# Mutating a minibinder against a bacterial PilZ domain-containing protein

The target was a bacterial PilZ domain-containing protein, possibly a single domain of it.

Target sequence: MAIPQGRRQYSRTSVKWPVTLLTSQDKTEGETENVSPTGVFISCTVVPLSEGSLRLVIKVPGHQPINVAGKVVWSKVLNPNKGAPSFGVGVQFTKISENDSHFLREVILKRYGKMINRLIA

Starting binder: MRRRLYLRIAVKELKRGMTEEEVAKILSSKVKVKLELTPASNGYRQATLKYRGRNFTVVFNPKGRLRYLATYDESPSDGDDKEFRIYRLKDQ

Predicted complex (target, then binder):
Amino acid sequence: MAIPQGRRQYSRTSVKWPVTLLTSQDKTEGETENVSPTGVFISCTVVPLSEGSLRLVIKVPGHQPINVAGKVVWSKVLNPNKGAPSFGVGVQFTKISENDSHFLREVILKRYGKMINRLIA
Amino acid sequence: MRRRLYLRIAVKELKRGMTEEEVAKILSSKVKVKLELTPASNGYRQATLKYRGRNFTVVFNPKGRLRYLATYDESPSDGDDKEFRIYRLKDQ
Repeated sequence: MAIPQGRRQYSRTSVKWPVTLLTSQDKTEGETENVSPTGVFISCTVVPLSEGSLRLVIKVPGHQPINVAGKVVWSKVLNPNKGAPSFGVGVQFTKISENDSHFLREVILKRYGKMINRLIA
Repeated sequence: MRRRLYLRIAVKELKRGMTEEEVAKILSSKVKVKLELTPASNGYRQATLKYRGRNFTVVFNPKGRLRYLATYDESPSDGDDKEFRIYRLKDQ
């Protein structure tokens, strides 16, 4: 439901990690809602203006921050009737290191493995 | 009727880089609306005005300078990105 419209919906995992969103003129904060090796869905209160490229610093507990470049592929308002609305942005990664991509795959595998263990038990 | 026209006129007078006070004066003079700014992330501040079923959110950076205006319906349709719009303002 908060996952971007993409072909890898089944490979996303729900994580709430702080994220800094940076453009040439804006530095804002948000929180991941889910992540995949190719993208992330972020909730934030201020949408950074992007001319096309967006840099993300994803703060993973117990791990060094993940620095990626991405492109906003969709956005929507999440709670329009609140006095302080929040926004959802789907970001497709355009530049991610092999180490960081591998880490995200490992996170997804671990959570997928936990889910399978619960079903077998 | 005239309030909707005045809001559109007031928005056209908004420029990127205006202070919170400058924006408040323009809006209060045209549409008799007071800005109630609330904190947002990383020192940004914002205010949302509701007008005829639409929200108009003005966003200021940490230095108190207007960055953009966002508009959206109070009850947007699922997956309809056309209902959410960010207005890029001319520079002051």

All structures and outcomes here were predicted by computer, and none was measured in an assay.

## The contacts around target D26 and P80

The first design carried S41A+Y44F. Binder S41 had hydrogen-bonded to target E29 and T45, while binder Y44 lay against target D26, T28 and V46 and hydrogen-bonded to D26 and the K27 backbone. Predicted binding was far weaker, and the binder could not be placed reliably. Both mutations removed a hydroxyl, so lost hydrogen bonds were a plausible cause, though neither could be blamed alone.

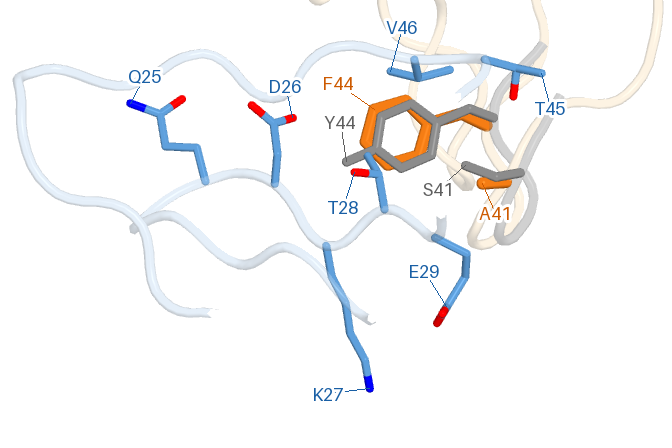
S41A+Y44F is laid onto the earlier pose near target D26, K27, E29 and T45, with old side chains gray, new ones orange and target residues blue. Throughout, dashed lines are the polar contacts of just the one model drawn; some don't hold up in repeat predictions, and the text doesn't count them.

In T57V+Y72W, the binder's threonine had only grazed target P85, and its tyrosine had rested on target V77, P80, P85 and F87. This design ranked higher and became the running best. Binder W72 kept those partners and added a hydrogen bond to the target P80 backbone, while binder V57 brushed target F87. A larger ring and a nonpolar valine probably suited this hydrophobic patch, but their shares were not separated.

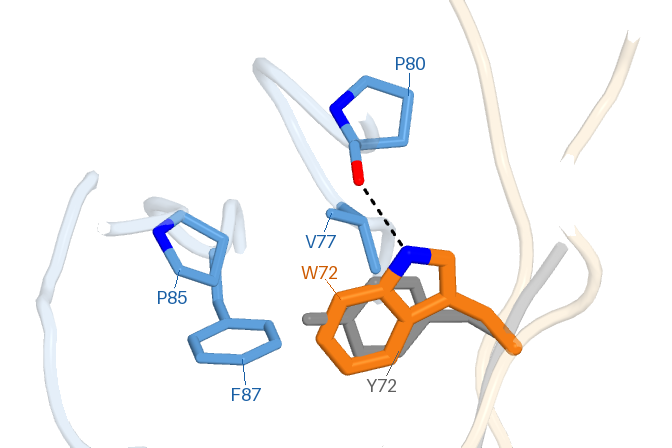
Y72W is shown with target V77, P80, P85 and F87.

Y44W+T48H replaced the tyrosine bonded to target D26 and a threonine at the fringe of target G83 and P85. Predicted binding was reduced. Binder H48 settled against target P85, and the tryptophan kept the tyrosine's packing but not its D26 hydrogen bond. Binder S41 and N42 also lost their bonds to the backbone of target E29 and K27, suggesting that added bulk had disturbed this polar edge.

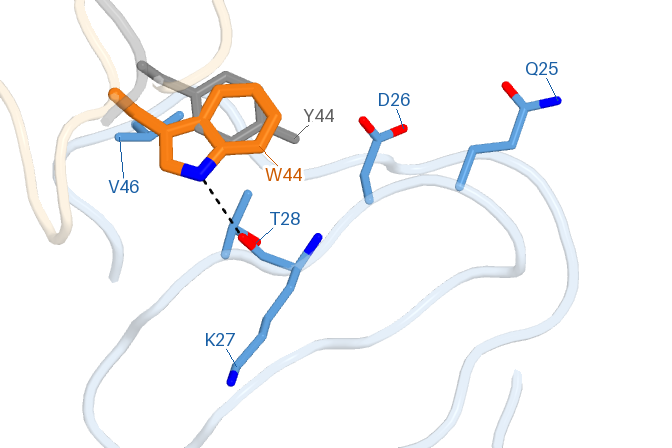
Y44W is shown beside target D26, K27, T28 and V46.

N42S+Y44H changed the same tyrosine along with a loop asparagine that bonded to the target K27 backbone. The result was a large predicted loss. The serine bonded to the target E29 backbone instead, and the histidine retained only target V46. Giving up D26, K27 and T28 with little in return probably explained it.

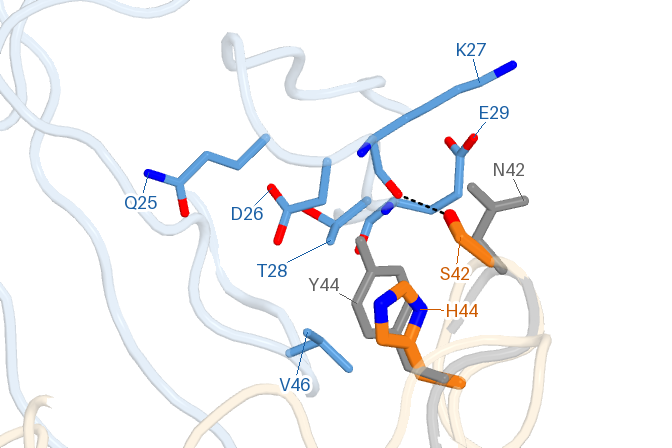
N42S+Y44H is shown near target Q25 to E29 and V46.

## The target's S75 to V77 strand and Q25 loop

D81I removed a binder aspartate that formed a salt bridge with target K76. Predicted binding was essentially unchanged, and the mutation was not kept. The isoleucine lay against target V77 and P80, while binder K82 lost its backbone pairing with target V77. New hydrophobic contact may have offset the polar losses.

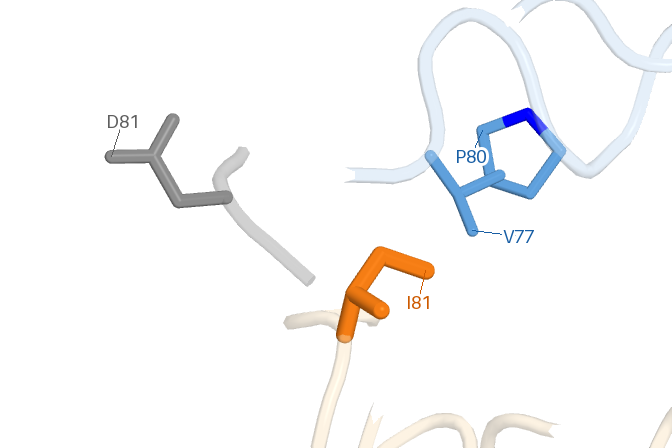
D81I is shown with target V77 and P80, the old binder laid onto the new pose.

F84E put a carboxylate where a binder loop phenylalanine had covered target S75, K76, V77 and F87. The design ranked far lower, with no dependable model of the complex. Burying a charge against valine and phenylalanine was probably too costly.

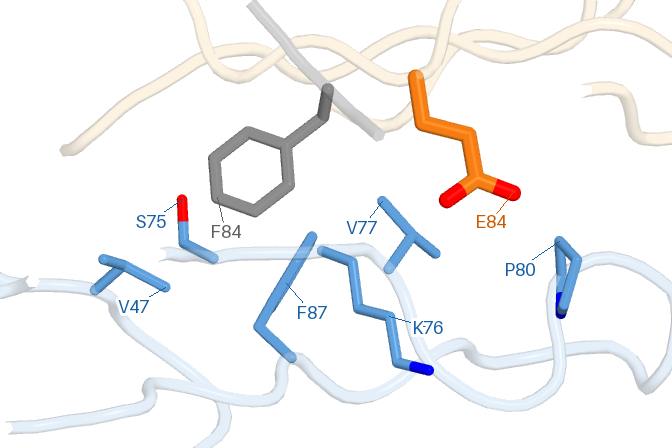
F84E is shown with target S75, K76, V77 and F87.

R67A trimmed a binder strand arginine that hydrogen-bonded to target Q25 and formed a salt bridge with target D26. Predicted binding fell sharply, and no convincing pose remained. Alanine can supply neither interaction, so this single mutation suggested that the arginine was a polar anchor.

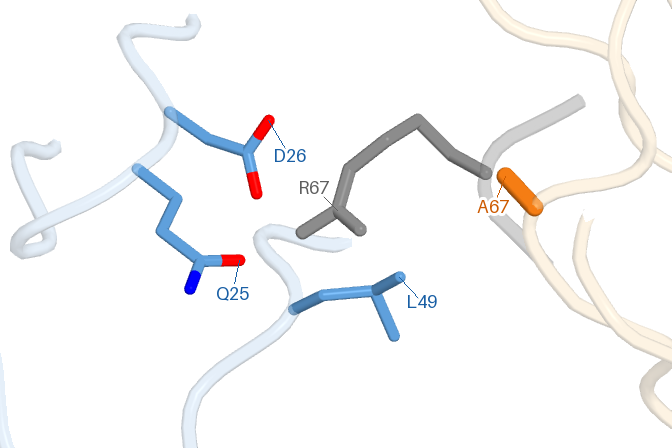
R67A is shown near target Q25, D26 and L49.

F84L exchanged the ring over target S75, K76, V77 and F87 for a branched aliphatic side chain. It outperformed the running best in silico and was carried forward. Leucine kept the same partners and gained a backbone-to-backbone hydrogen bond with target S75. Elsewhere, binder Q46 and R88 gained bonds to the backbone of target T45 and S50, respectively. The smaller side chain, still hydrophobic, probably let the main chains approach more closely.

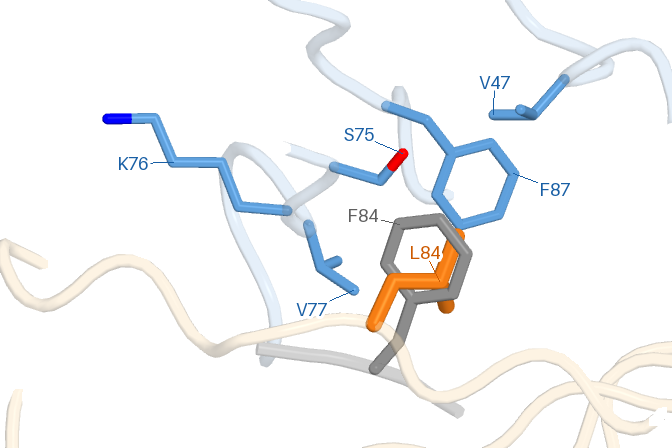
F84L is shown among target V47, S75, K76, V77 and F87.

R67Y+D78T+L84M altered the arginine paired with target D26, a loop aspartate that skimmed target N81, and the leucine bonded to target S75. Predicted binding was much weaker. The tyrosine hydrogen-bonded to target D26 and L49, and the threonine's backbone to target N81. However, the salt bridge was gone, and methionine kept the packing without the S75 bond. Either loss could have contributed.

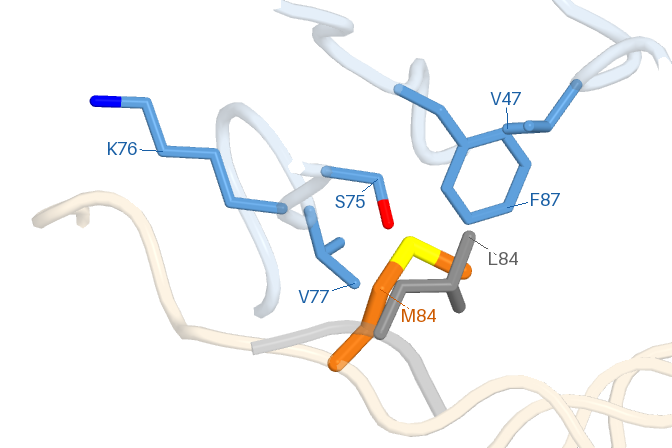
L84M is shown with target S75, K76, V77 and F87.

## The target's T45 to E51 loop and the rim at N81

Before Q46L+R88K, binder Q46 bonded to the target T45 backbone, and binder R88 touched target L49, bonded to the S50 backbone and formed a salt bridge with E51. The design ranked about level and was set aside. The leucine made only glancing contacts and the lysine no steady ones, while binder A40 and S41 gained packing on target T45 and E29. The original contacts seemed replaceable.

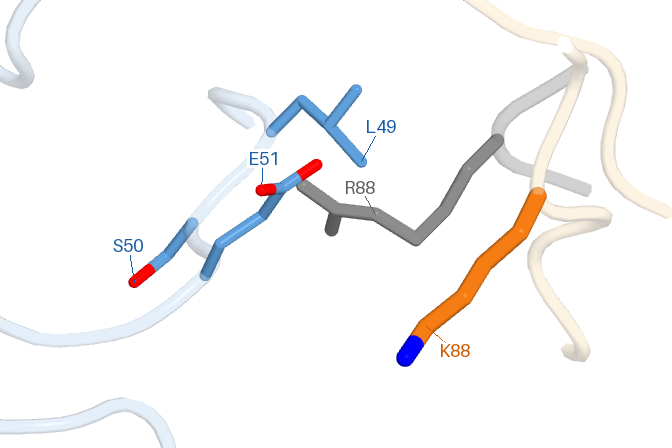
R88K is shown beside target L49, S50 and E51.

Y44N+K82F+R88W replaced the tyrosine at target D26, the arginine at target E51, and a lysine that touched target P80 and paired its backbone with target V77. A large predicted loss followed, without a trustworthy pose. Removing the tyrosine's ring was a plausible cause, although either new aromatic side chain might also have fitted poorly.

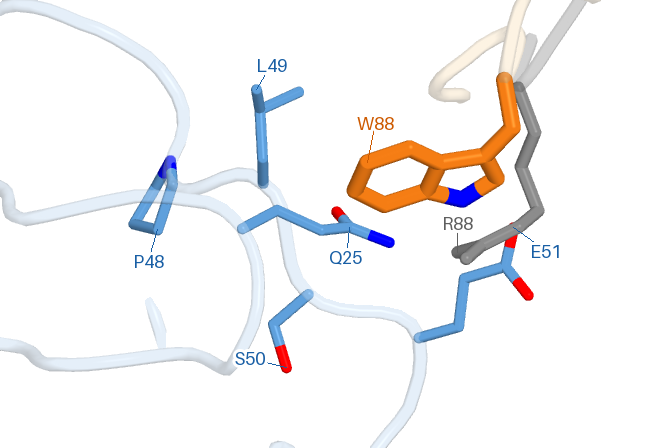
R88W is shown near target Q25 and P48 to E51.

N55Y enlarged a binder strand residue in marginal contact with target P80. Predicted binding hardly moved, and the running best stood. The tyrosine only skirted target P80 and N81, probably too peripheral for its ring to be usefully buried.

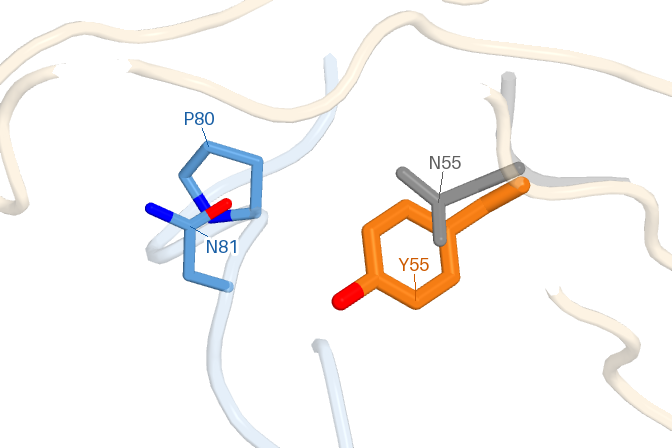
N55Y is shown with target P80 and N81.

## The target's edge from Q25 to E29

Y44M, on its own, replaced the binder tyrosine that lay on target D26, T28 and V46 and bonded to D26 and K27. It underperformed heavily in silico, and the binder's placement became uncertain. A flexible hydrophobic chain apparently could not stand in for a flat ring capable of hydrogen bonding.

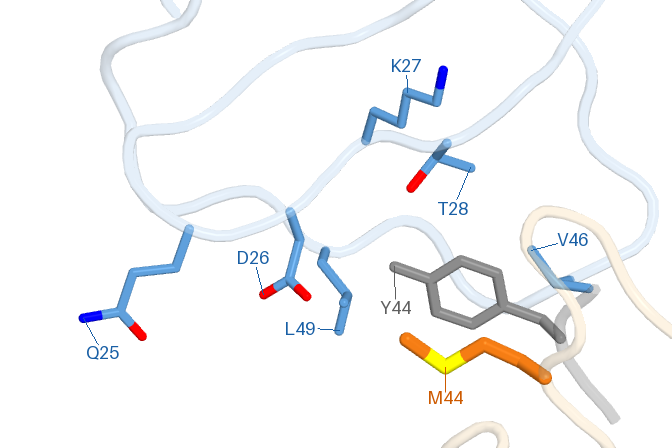
Y44M is shown near target D26, K27, T28 and V46.

N42V+Y44H+D81T changed that tyrosine again, together with the asparagine contacting target K27 and E29 and the aspartate paired with target K76. Predicted binding was about the same, so none was retained. Histidine again reached only target V46, but the valine spread across target K27, T28 and E29, and the threonine met target K76 and L78. Compared with N42S+Y44H, valine may have covered surface that histidine left bare, although D81T could also have helped.

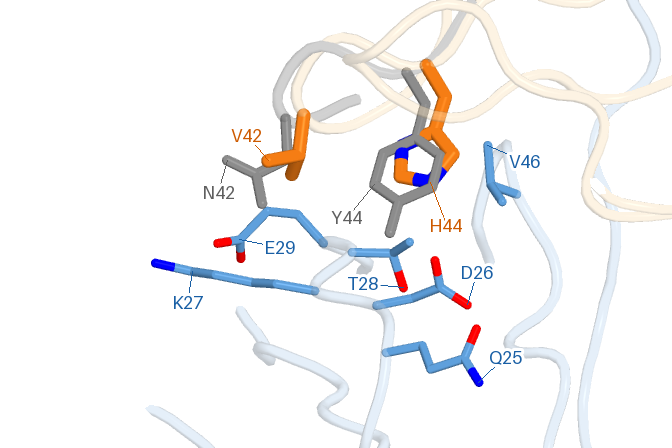
N42V+Y44H is shown with target K27, T28, E29 and V46.

R67Y+W72Y replaced the arginine at target Q25 and D26 and reverted the tryptophan contacting target V77, P80, P85 and F87. The design ranked lower. Binder Y67 again hydrogen-bonded to target D26, while binder Y44 lost its hold on that residue, and binder Y72 reached only target V77 and P80. The missing charge, competition for D26 and the smaller ring were all possible reasons.

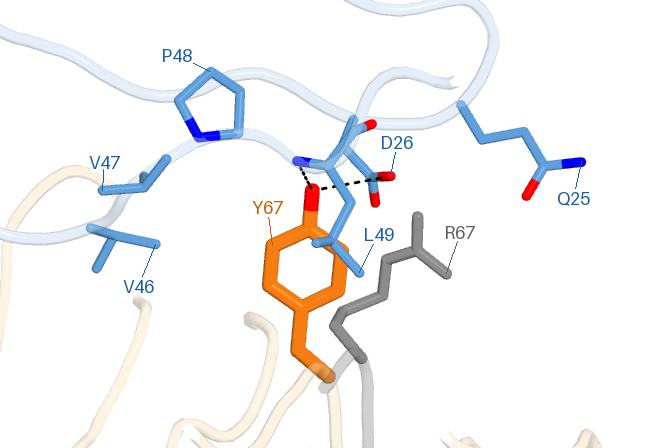
R67Y is shown beside target Q25, D26, V46 and L49.

## The target's W74 to N81 segment and T45

In Q46N+D80P+E83W, the binder's glutamine had bonded to the target T45 backbone, its aspartate had scarcely reached target P80, and its glutamate had grazed target S75 and K76. Predicted binding was improved, making this the running best. Binder N46 kept the T45 bond, binder P80 packed against target N79 and paired backbones with it, and binder W83 lay on target W74 and K76. Proline may have stiffened the loop while tryptophan buried more surface, but no mutation was tested alone.

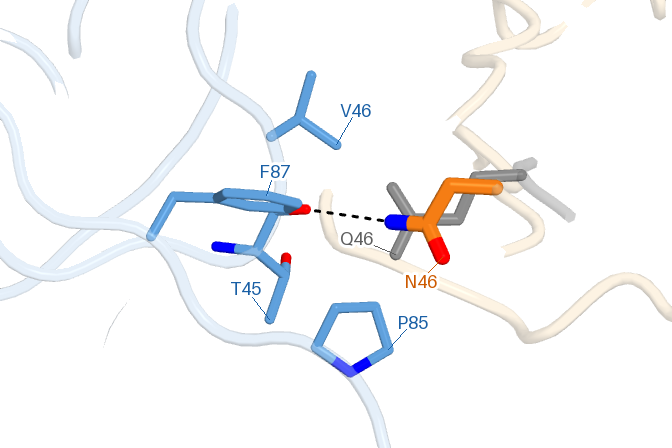
Q46N is shown with target T45, V46, P85 and F87.

W72Q+K82Q+L84H changed two binder residues lying on target V77 and P80, the lysine also pairing backbones with V77, plus the leucine on target S75, K76 and F87. Predicted binding was greatly reduced, and no reliable complex emerged. Polar replacements for tryptophan and leucine probably left the hydrophobic patch poorly covered.

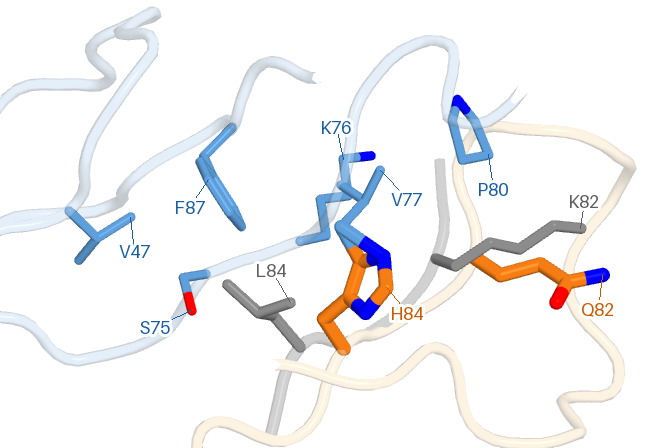
K82Q+L84H is shown near target S75, K76, V77, P80 and F87.

E74R+P80V replaced a binder loop glutamate just within reach of target P80 and N81, and the binder proline paired with target N79. There was no clear predicted gain or loss, and the running best stayed. The arginine found no stable partner and the valine lost the N79 bond, while binder R67 gained a bond to target Q25. The proline therefore seemed dispensable, at least in this combination.

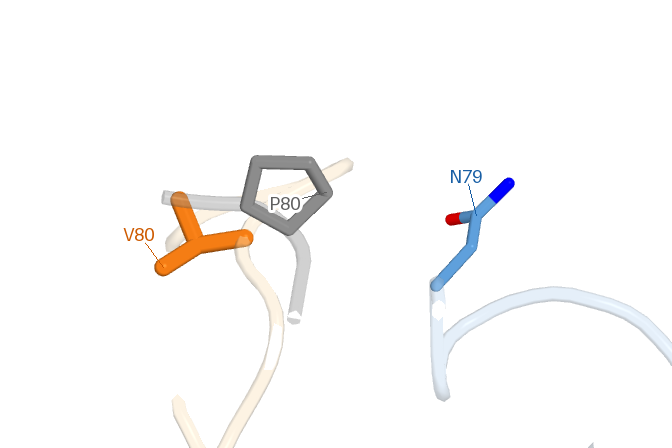
Binder P80V is shown with target N79.

## The whole interface

The best design overall carried Q46N+T57V+Y72W+D80P+E83W+F84L. It ranked far higher than the start, and its interface was predicted with confidence.

Final binder: MRRRLYLRIAVKELKRGMTEEEVAKILSSKVKVKLELTPASNGYRNATLKYRGRNFVVVFNPKGRLRYLATWDESPSDGPDKWLRIYRLKDQ

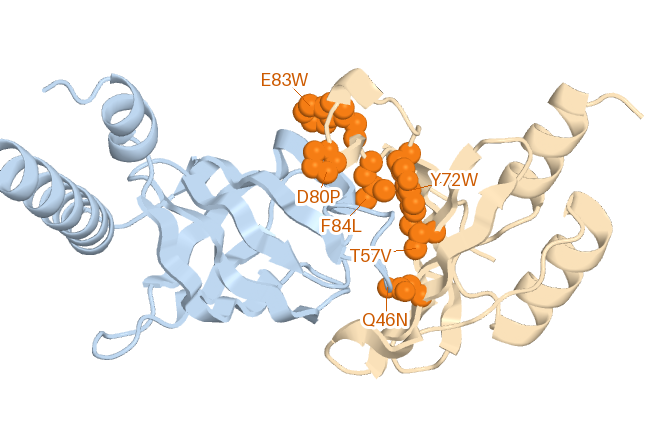
The whole final complex is shown with the target pale blue, the binder pale orange and side chains that differ from the start as orange spheres.

The predictions favored a binder that held both a polar edge and a hydrophobic patch. At target D26, they favored a positive arginine at binder position 67 and a hydrogen-bonding tyrosine at 44, supported by binder S41 and N42. Histidine at 44 was tolerated only alongside N42V+D81T.

Around target V77, P80 and F87, they favored a large aromatic at binder position 72 and leucine at 84, with backbone pairing along target S75 to N79. Tryptophan at binder position 83, reaching target W74, was part of a predicted gain. Binder positions 46, 55, 74, 80, 81 and 88 accepted some substitutions with little predicted effect. The changes to avoid were removing binder R67's charge, stripping binder Y44 of its ring, and placing charged or polar side chains against the hydrophobic patch, especially at binder position 84.